Scientist: This site on a bacterial PilZ domain-containing protein mixes nonpolar patches, exposed loop backbone and charges of both signs. How does a binder cover the greasy parts while satisfying the polar groups beside them?

The target: MAETMDPHSIVVVSLHSPKERLWGELLDVSSAGVTLRGIDLGSFDHFVSEVLHPEGDRIGLPTLFFPMLRIERIALDEARGSVPSLAETFEKKVGRSLVDYLAQFA

The starting minibinder, 78 residues long: PLKGLTEDEREDVINEDIAPRLREFVAKLPKSLSPAEREERAEERAWELMKEYFGPDESDDDPIFAWEAKGLFDQVLN

Here is the predicted structure of the unmutated complex.
Amino acid sequence: MAETMDPHSIVVVSLHSPKERLWGELLDVSSAGVTLRGIDLGSFDHFVSEVLHPEGDRIGLPTLFFPMLRIERIALDEARGSVPSLAETFEKKVGRSLVDYLAQFA
Amino acid sequence: PLKGLTEDEREDVINEDIAPRLREFVAKLPKSLSPAEREERAEERAWELMKEYFGPDESDDDPIFAWEAKGLFDQVLN
């Protein structure tokens, strides 16, 4: 928990019941649950597309809370060997870091 | 190649079929290799296995595929 995960780290939260994988900015971890500014992992490409080609207002990542009973694990969104992190992929495709992009919605 | 699988079914294939084959490959690598060289070889093999099971054209566009590959690397190399 707090030993290895700083607030504002980019993470993937694995949930169970049902199984889901959420990607985004970790805002808080407590005994009650996890607060994440994030989206379903499978929606990442759609999010990038909307950022590049907005049809209206700029979009951010919604703030979500998950009860601890639903949490299977939280993993850092890190590069691994030749595989970039999703935050790095966002930056390469969009031209701005994810953190800088999301700051406009704070 | 396996197509039309849910994310859970893909995870099962990775854990039950791909990871054991990758572990066997890693176990056979020369002891003289540095940790970085072992990791590089394991990653190359992992991509080969992922493409064998899920197809050669998925890796370019799919964030789930990238996440799955990282998970495979982490469980086998850690």

Colleague: We can compare each candidate with the baseline, the best design so far. The structures and binding effects are all computed estimates, which experiments would have to confirm.

Scientist: The binder's Asp60 sits in a loop, with no steady target contact. Does swapping Asp60 to Pro make a better binder?

Colleague: No, it's predicted to be about the same. Proline only grazes the target's Pro84, probably too lightly to matter.

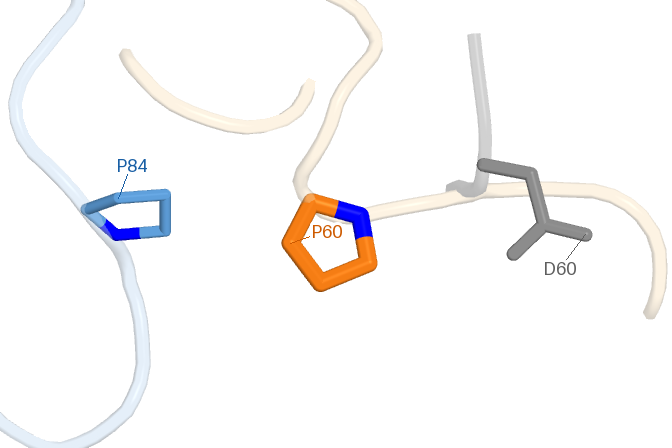
Asp60 to Pro near target Pro84, with the old binder overlaid on the new pose, the old side chain gray, the new one orange and target residues blue. The close-ups each come from a single predicted structure, whose polar contacts are dashed; the text goes by what most predictions agree on, which may be fewer bonds.

Scientist: Glu43 in helix 2 hydrogen-bonds to the target's Ser82 backbone, and Trp67 in helix 3 rests against target Val12, Leu41 and Ala75. Which way does affinity shift with Glu43 to Ser plus Trp67 to Tyr?

Colleague: Downward; predicted affinity drops. No reliable pose emerges, and neither swap can be blamed alone.

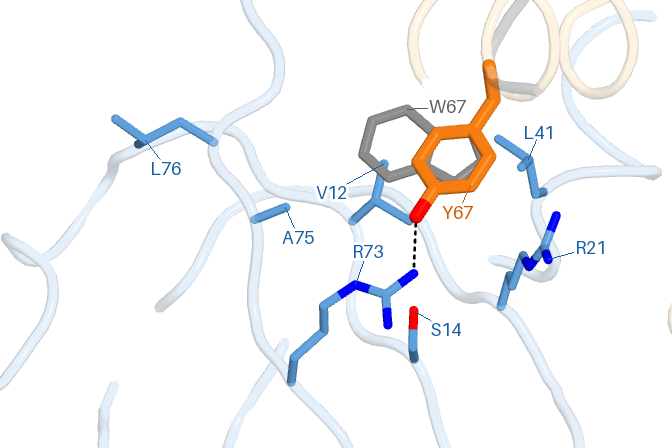
Trp67 to Tyr, with target residues including Val12, Leu41 and Ala75.

Scientist: Ile64 in helix 3 lies against the target's Gly42. Would Ile64 to Tyr hurt binding?

Colleague: Yes, it's predicted to hurt badly. The pose is uncertain, but a spot so near the target's backbone may lack room for a ring.

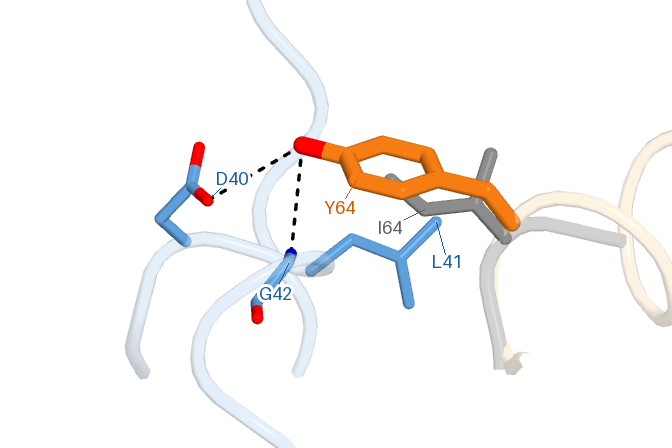
Ile64 to Tyr beside target Asp40, Leu41 and Gly42.

Scientist: Ala66, also in helix 3, just brushes the target's Val83. Is Ala66 to Tyr expected to increase affinity?

Colleague: No, a decrease is expected. Crowding is plausible, though there is no dependable pose to show it.

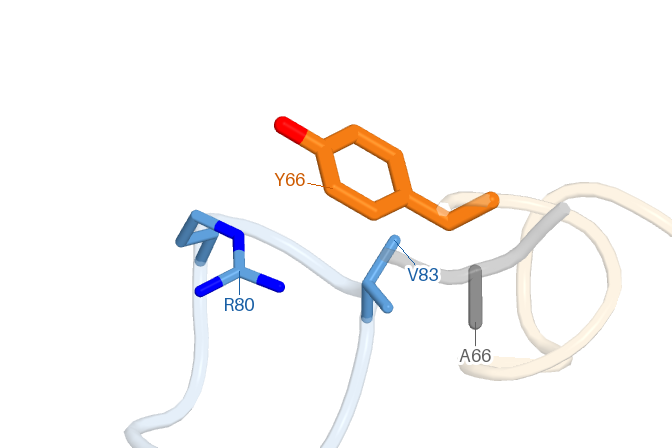
Ala66 to Tyr beside target Arg80 and Val83.

Scientist: In helix 1, Glu7 forms a salt bridge with the target's Arg21, and Glu11 with its Lys19 and Arg21. Both also sit near target acids. What change is expected from Glu7 to Asp plus Glu11 to His?

Colleague: A decrease in predicted affinity. The new contacts are unresolved, but a shorter acid and a mostly neutral histidine could weaken those bridges.

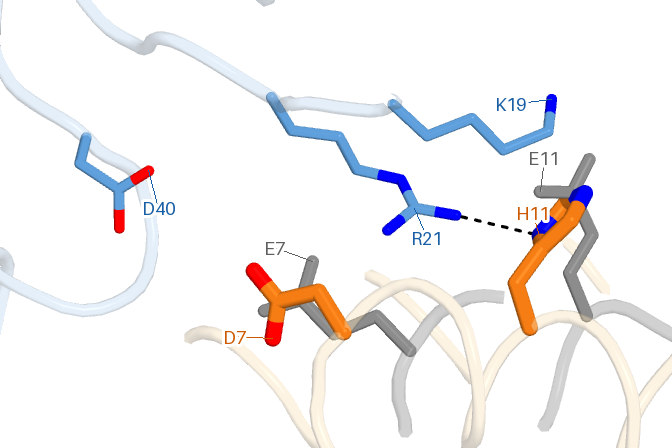
Glu7 to Asp and Glu11 to His, with target Lys19, Arg21 and Asp40.

Scientist: Glu43 bonds to the target's Ser82 backbone, while Phe73 in helix 3 leans on target Arg80. Does Glu43 to Leu plus Phe73 to Trp make a better binder?

Colleague: No, a worse one is predicted, with no trustworthy pose. Leucine's side chain cannot hydrogen-bond and tryptophan adds bulk, so either could be responsible.

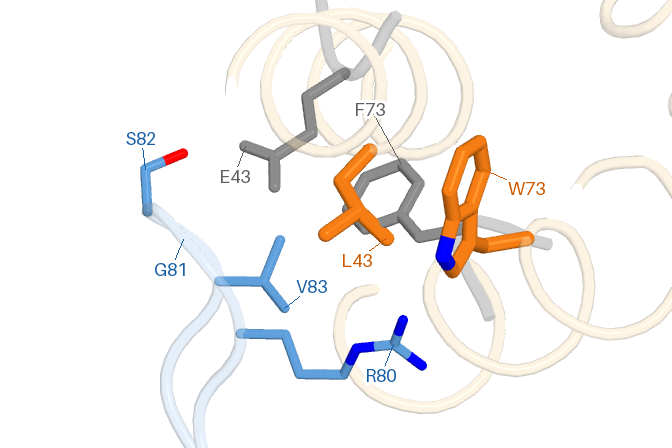
Glu43 to Leu and Phe73 to Trp along target Arg80 through Val83.

Scientist: Predict the direction for Phe73 to Tyr alone, at that same contact with the target's Arg80.

Colleague: Downward; modelled affinity falls. Without a settled pose, I can only suggest that the added hydroxyl is hard to accommodate.

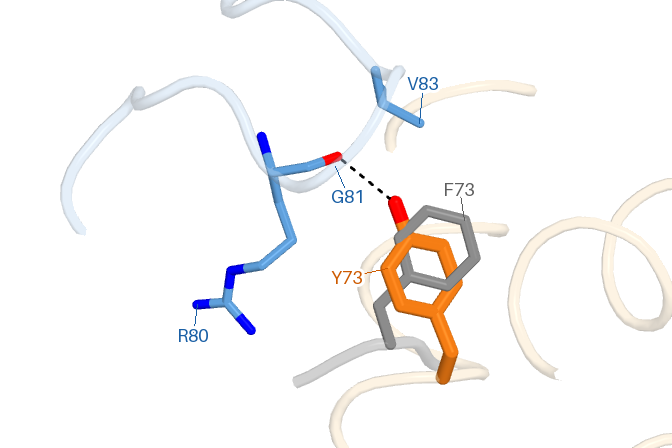
Phe73 to Tyr beside target Arg80, Gly81 and Val83.

Scientist: The binder's loop residue Asp62 has no consistent partner on the target. Would Asp62 to Arg hurt?

Colleague: Yes, it's predicted to hurt. No clear pose is available to explain why. The starting design remains the baseline.

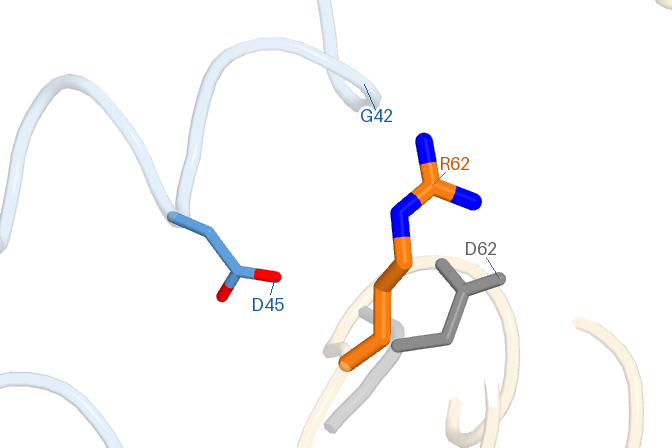
Asp62 to Arg near target Gly42 and Asp45.

Scientist: In helix 2, Glu43 bonds to the target's Ser82 backbone and Trp47 covers target Val83. Is Glu43 to Ser plus Trp47 to Ile expected to increase affinity?

Colleague: Yes, an increase is expected, and both swaps enter the baseline. Ser43 keeps the backbone bond, adds one to the target's Ser82 side chain and meets its Gly81. Ile47 still touches target Val83. The binder's Asp60 now reaches target Pro84, although Glu11 loses its bridge to target Arg21. Smaller side chains may let the target's loop settle closer, but the credit belongs to the pair, especially as Ser43 also appears in a losing candidate.

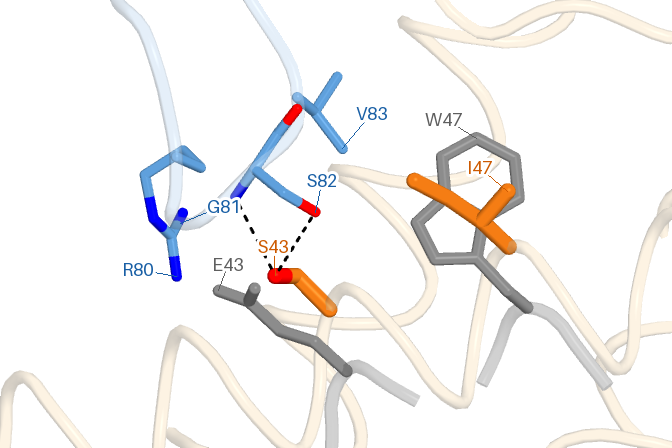
Glu43 to Ser and Trp47 to Ile along target Arg80 through Val83.

Scientist: Trp67 now contacts the target's Val12, Arg21, Leu41 and Ala75. What affinity change is expected from Trp67 to Tyr alone?

Colleague: None to speak of is predicted, so tryptophan stays. Tyrosine loses target Ala75 but hydrogen-bonds to target Ser14, perhaps an even trade.

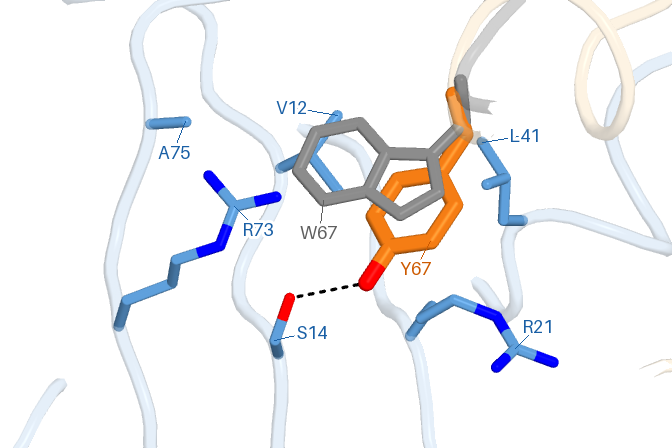
Trp67 to Tyr among target Val12, Ser14, Arg21, Leu41, Arg73 and Ala75.

Scientist: With Asp60 now resting on the target's Pro84, does Asp60 to Ile make a better binder?

Colleague: Yes, it's predicted to, and Ile60 is carried forward. It keeps that contact, while neighboring Asp61 trades packing against target Lys93 for a backbone hydrogen bond, and Ile47 slips off target Val83. A nonpolar side chain probably suits the proline ring better than a carboxylate does. The earlier Pro60 is nonpolar too, but it hardly reaches the target in that design.

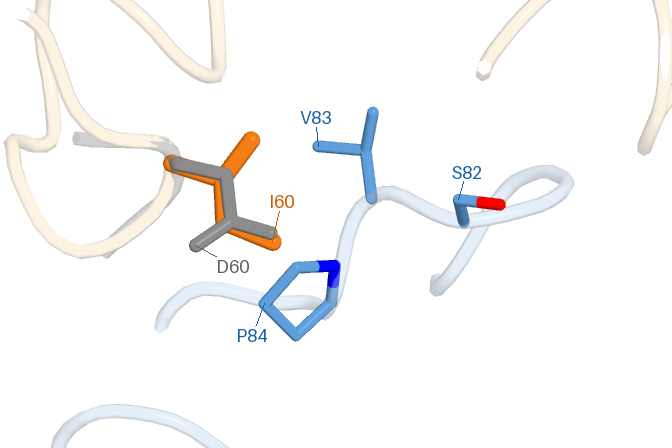
Asp60 to Ile beside target Ser82, Val83 and Pro84.

Scientist: On this baseline, Trp67 touches the target's Val12, Arg21 and Leu41. Which way does Trp67 to Tyr shift affinity here?

Colleague: Neither way; predicted affinity is about unchanged, and the baseline stands. Tyrosine keeps those partners and again bonds to target Ser14. A new hydrogen bond may gain little when it replaces bonds to water.

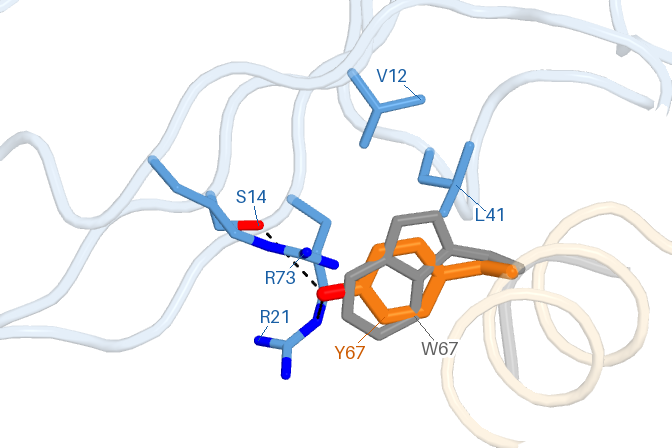
Trp67 to Tyr among target Val12, Ser14, Arg21, Leu41 and Arg73.

Scientist: Lys70 in helix 3 forms a salt bridge with the target's Asp77, bonds to its Glu78 and Pro84 backbones, and lies along its Arg80 and Val83. Would Lys70 to Asp hurt?

Colleague: Yes, a large loss is predicted. Aspartate pairs with target Arg80 but gives up that whole network. Lysine's length and positive tip seem essential for reaching the acid and the backbone carbonyls together.

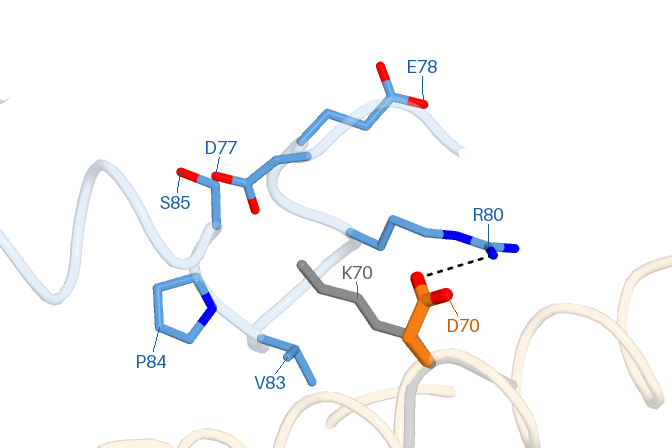
Lys70 to Asp with target Asp77, Glu78, Arg80, Val83, Pro84 and Ser85.

Scientist: Glu44 in helix 2 only skims the target's Ser82. Is Glu44 to Met expected to increase affinity?

Colleague: No, no real change is expected, so Glu44 stays. Methionine makes the same glancing contact, suggesting a peripheral position.

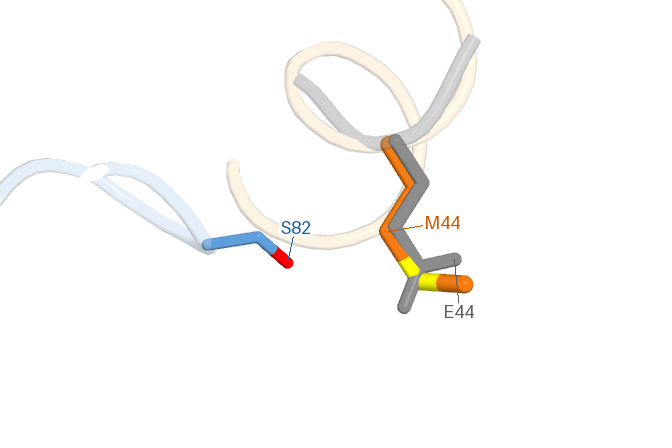
Glu44 to Met near target Ser82.

Scientist: Phe73 now sits against the target's Arg80 and Val83. What is the expected change for Phe73 to Leu?

Colleague: A large increase in predicted affinity, and Leu73 joins the baseline. It retains only the Arg80 contact, but the binder's Ile47 and Ala69 now meet target Val83, and Ser43 nestles against target Ser82. Less bulk may let both helices close around the loop, which fits the poorer results with tyrosine and with the pair containing tryptophan.

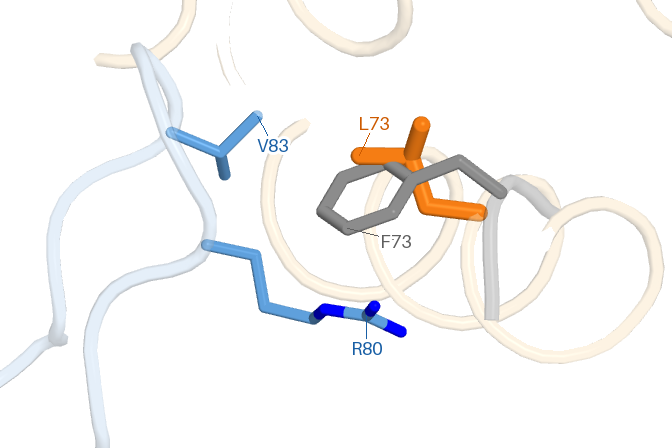
Phe73 to Leu beside target Arg80 and Val83.

Scientist: Ser43 touches the target's Gly81 and Ser82, bonding to the latter's backbone, and Ile64 now rests on target Leu41. Does Ser43 to Glu plus Ile64 to Thr make a better binder?

Colleague: No, a far worse one is predicted. Glu43 still bonds to target Ser82, but Thr64 scarcely reaches target Leu41 and Gly42. The binder's Glu39 loses its packing on target Arg80 and its bond to target Gly81, and Asp8 loses its bridge to target Lys19. Extra length at 43 and lost nonpolar contact at 64 could both contribute.

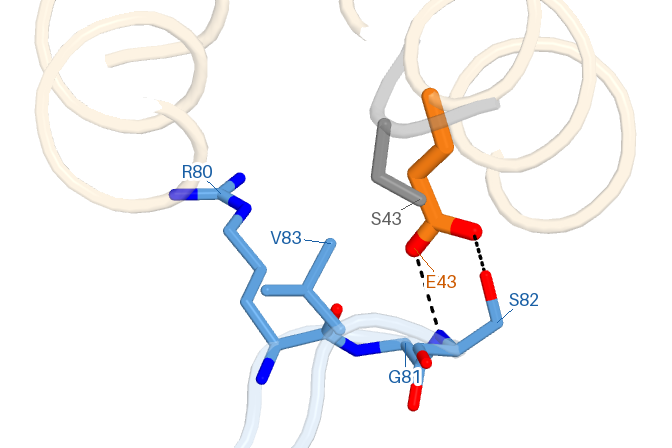
Ser43 to Glu along target Arg80 through Val83.

Scientist: Which design comes out best overall?

Colleague: The one carrying Glu43 to Ser, Trp47 to Ile, Asp60 to Ile and Phe73 to Leu. Its interface is confidently modelled, and it is predicted to bind far better than the start.

Its sequence: PLKGLTEDEREDVINEDIAPRLREFVAKLPKSLSPAEREERASERAIELMKEYFGPDESIDDPIFAWEAKGLLDQVLN

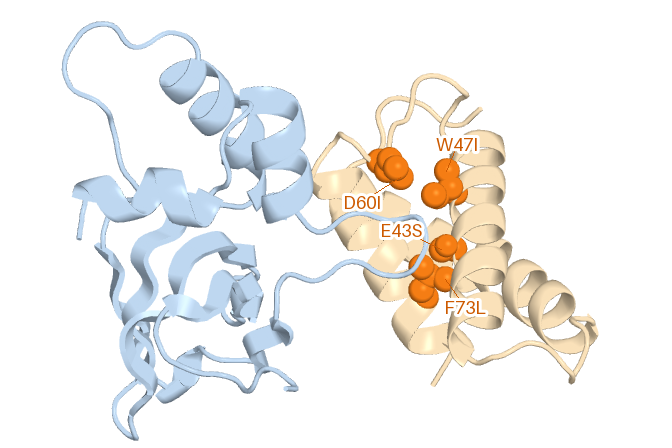
The whole final complex, with the target pale blue, the binder pale orange and side chains that differ from the start as orange spheres.

Scientist: So what does this target want from a binder?

Colleague: The predictions favor a close fit around the target's loop from Asp77 to Pro84. On the binder, that means a long, positive Lys70, a small, polar Ser43 paired with Ile47, and aliphatic side chains at 60 and 73. Beside that loop, Ile64 covers target Leu41, and position 67 accepts either tryptophan or tyrosine once Ser43 and Ile47 are present. Acids complete the modelled interface: Glu39 and Asp74 pair with target Arg80, and those in helix 1 with target Lys19 and Arg21.

The predictions disfavor tyrosine at 64, 66 or 73, charge reversal at 62 or 70, Asp7 with His11, and Glu43 with Thr64. At this site, they tend to reward compact side chains that fit over added bulk.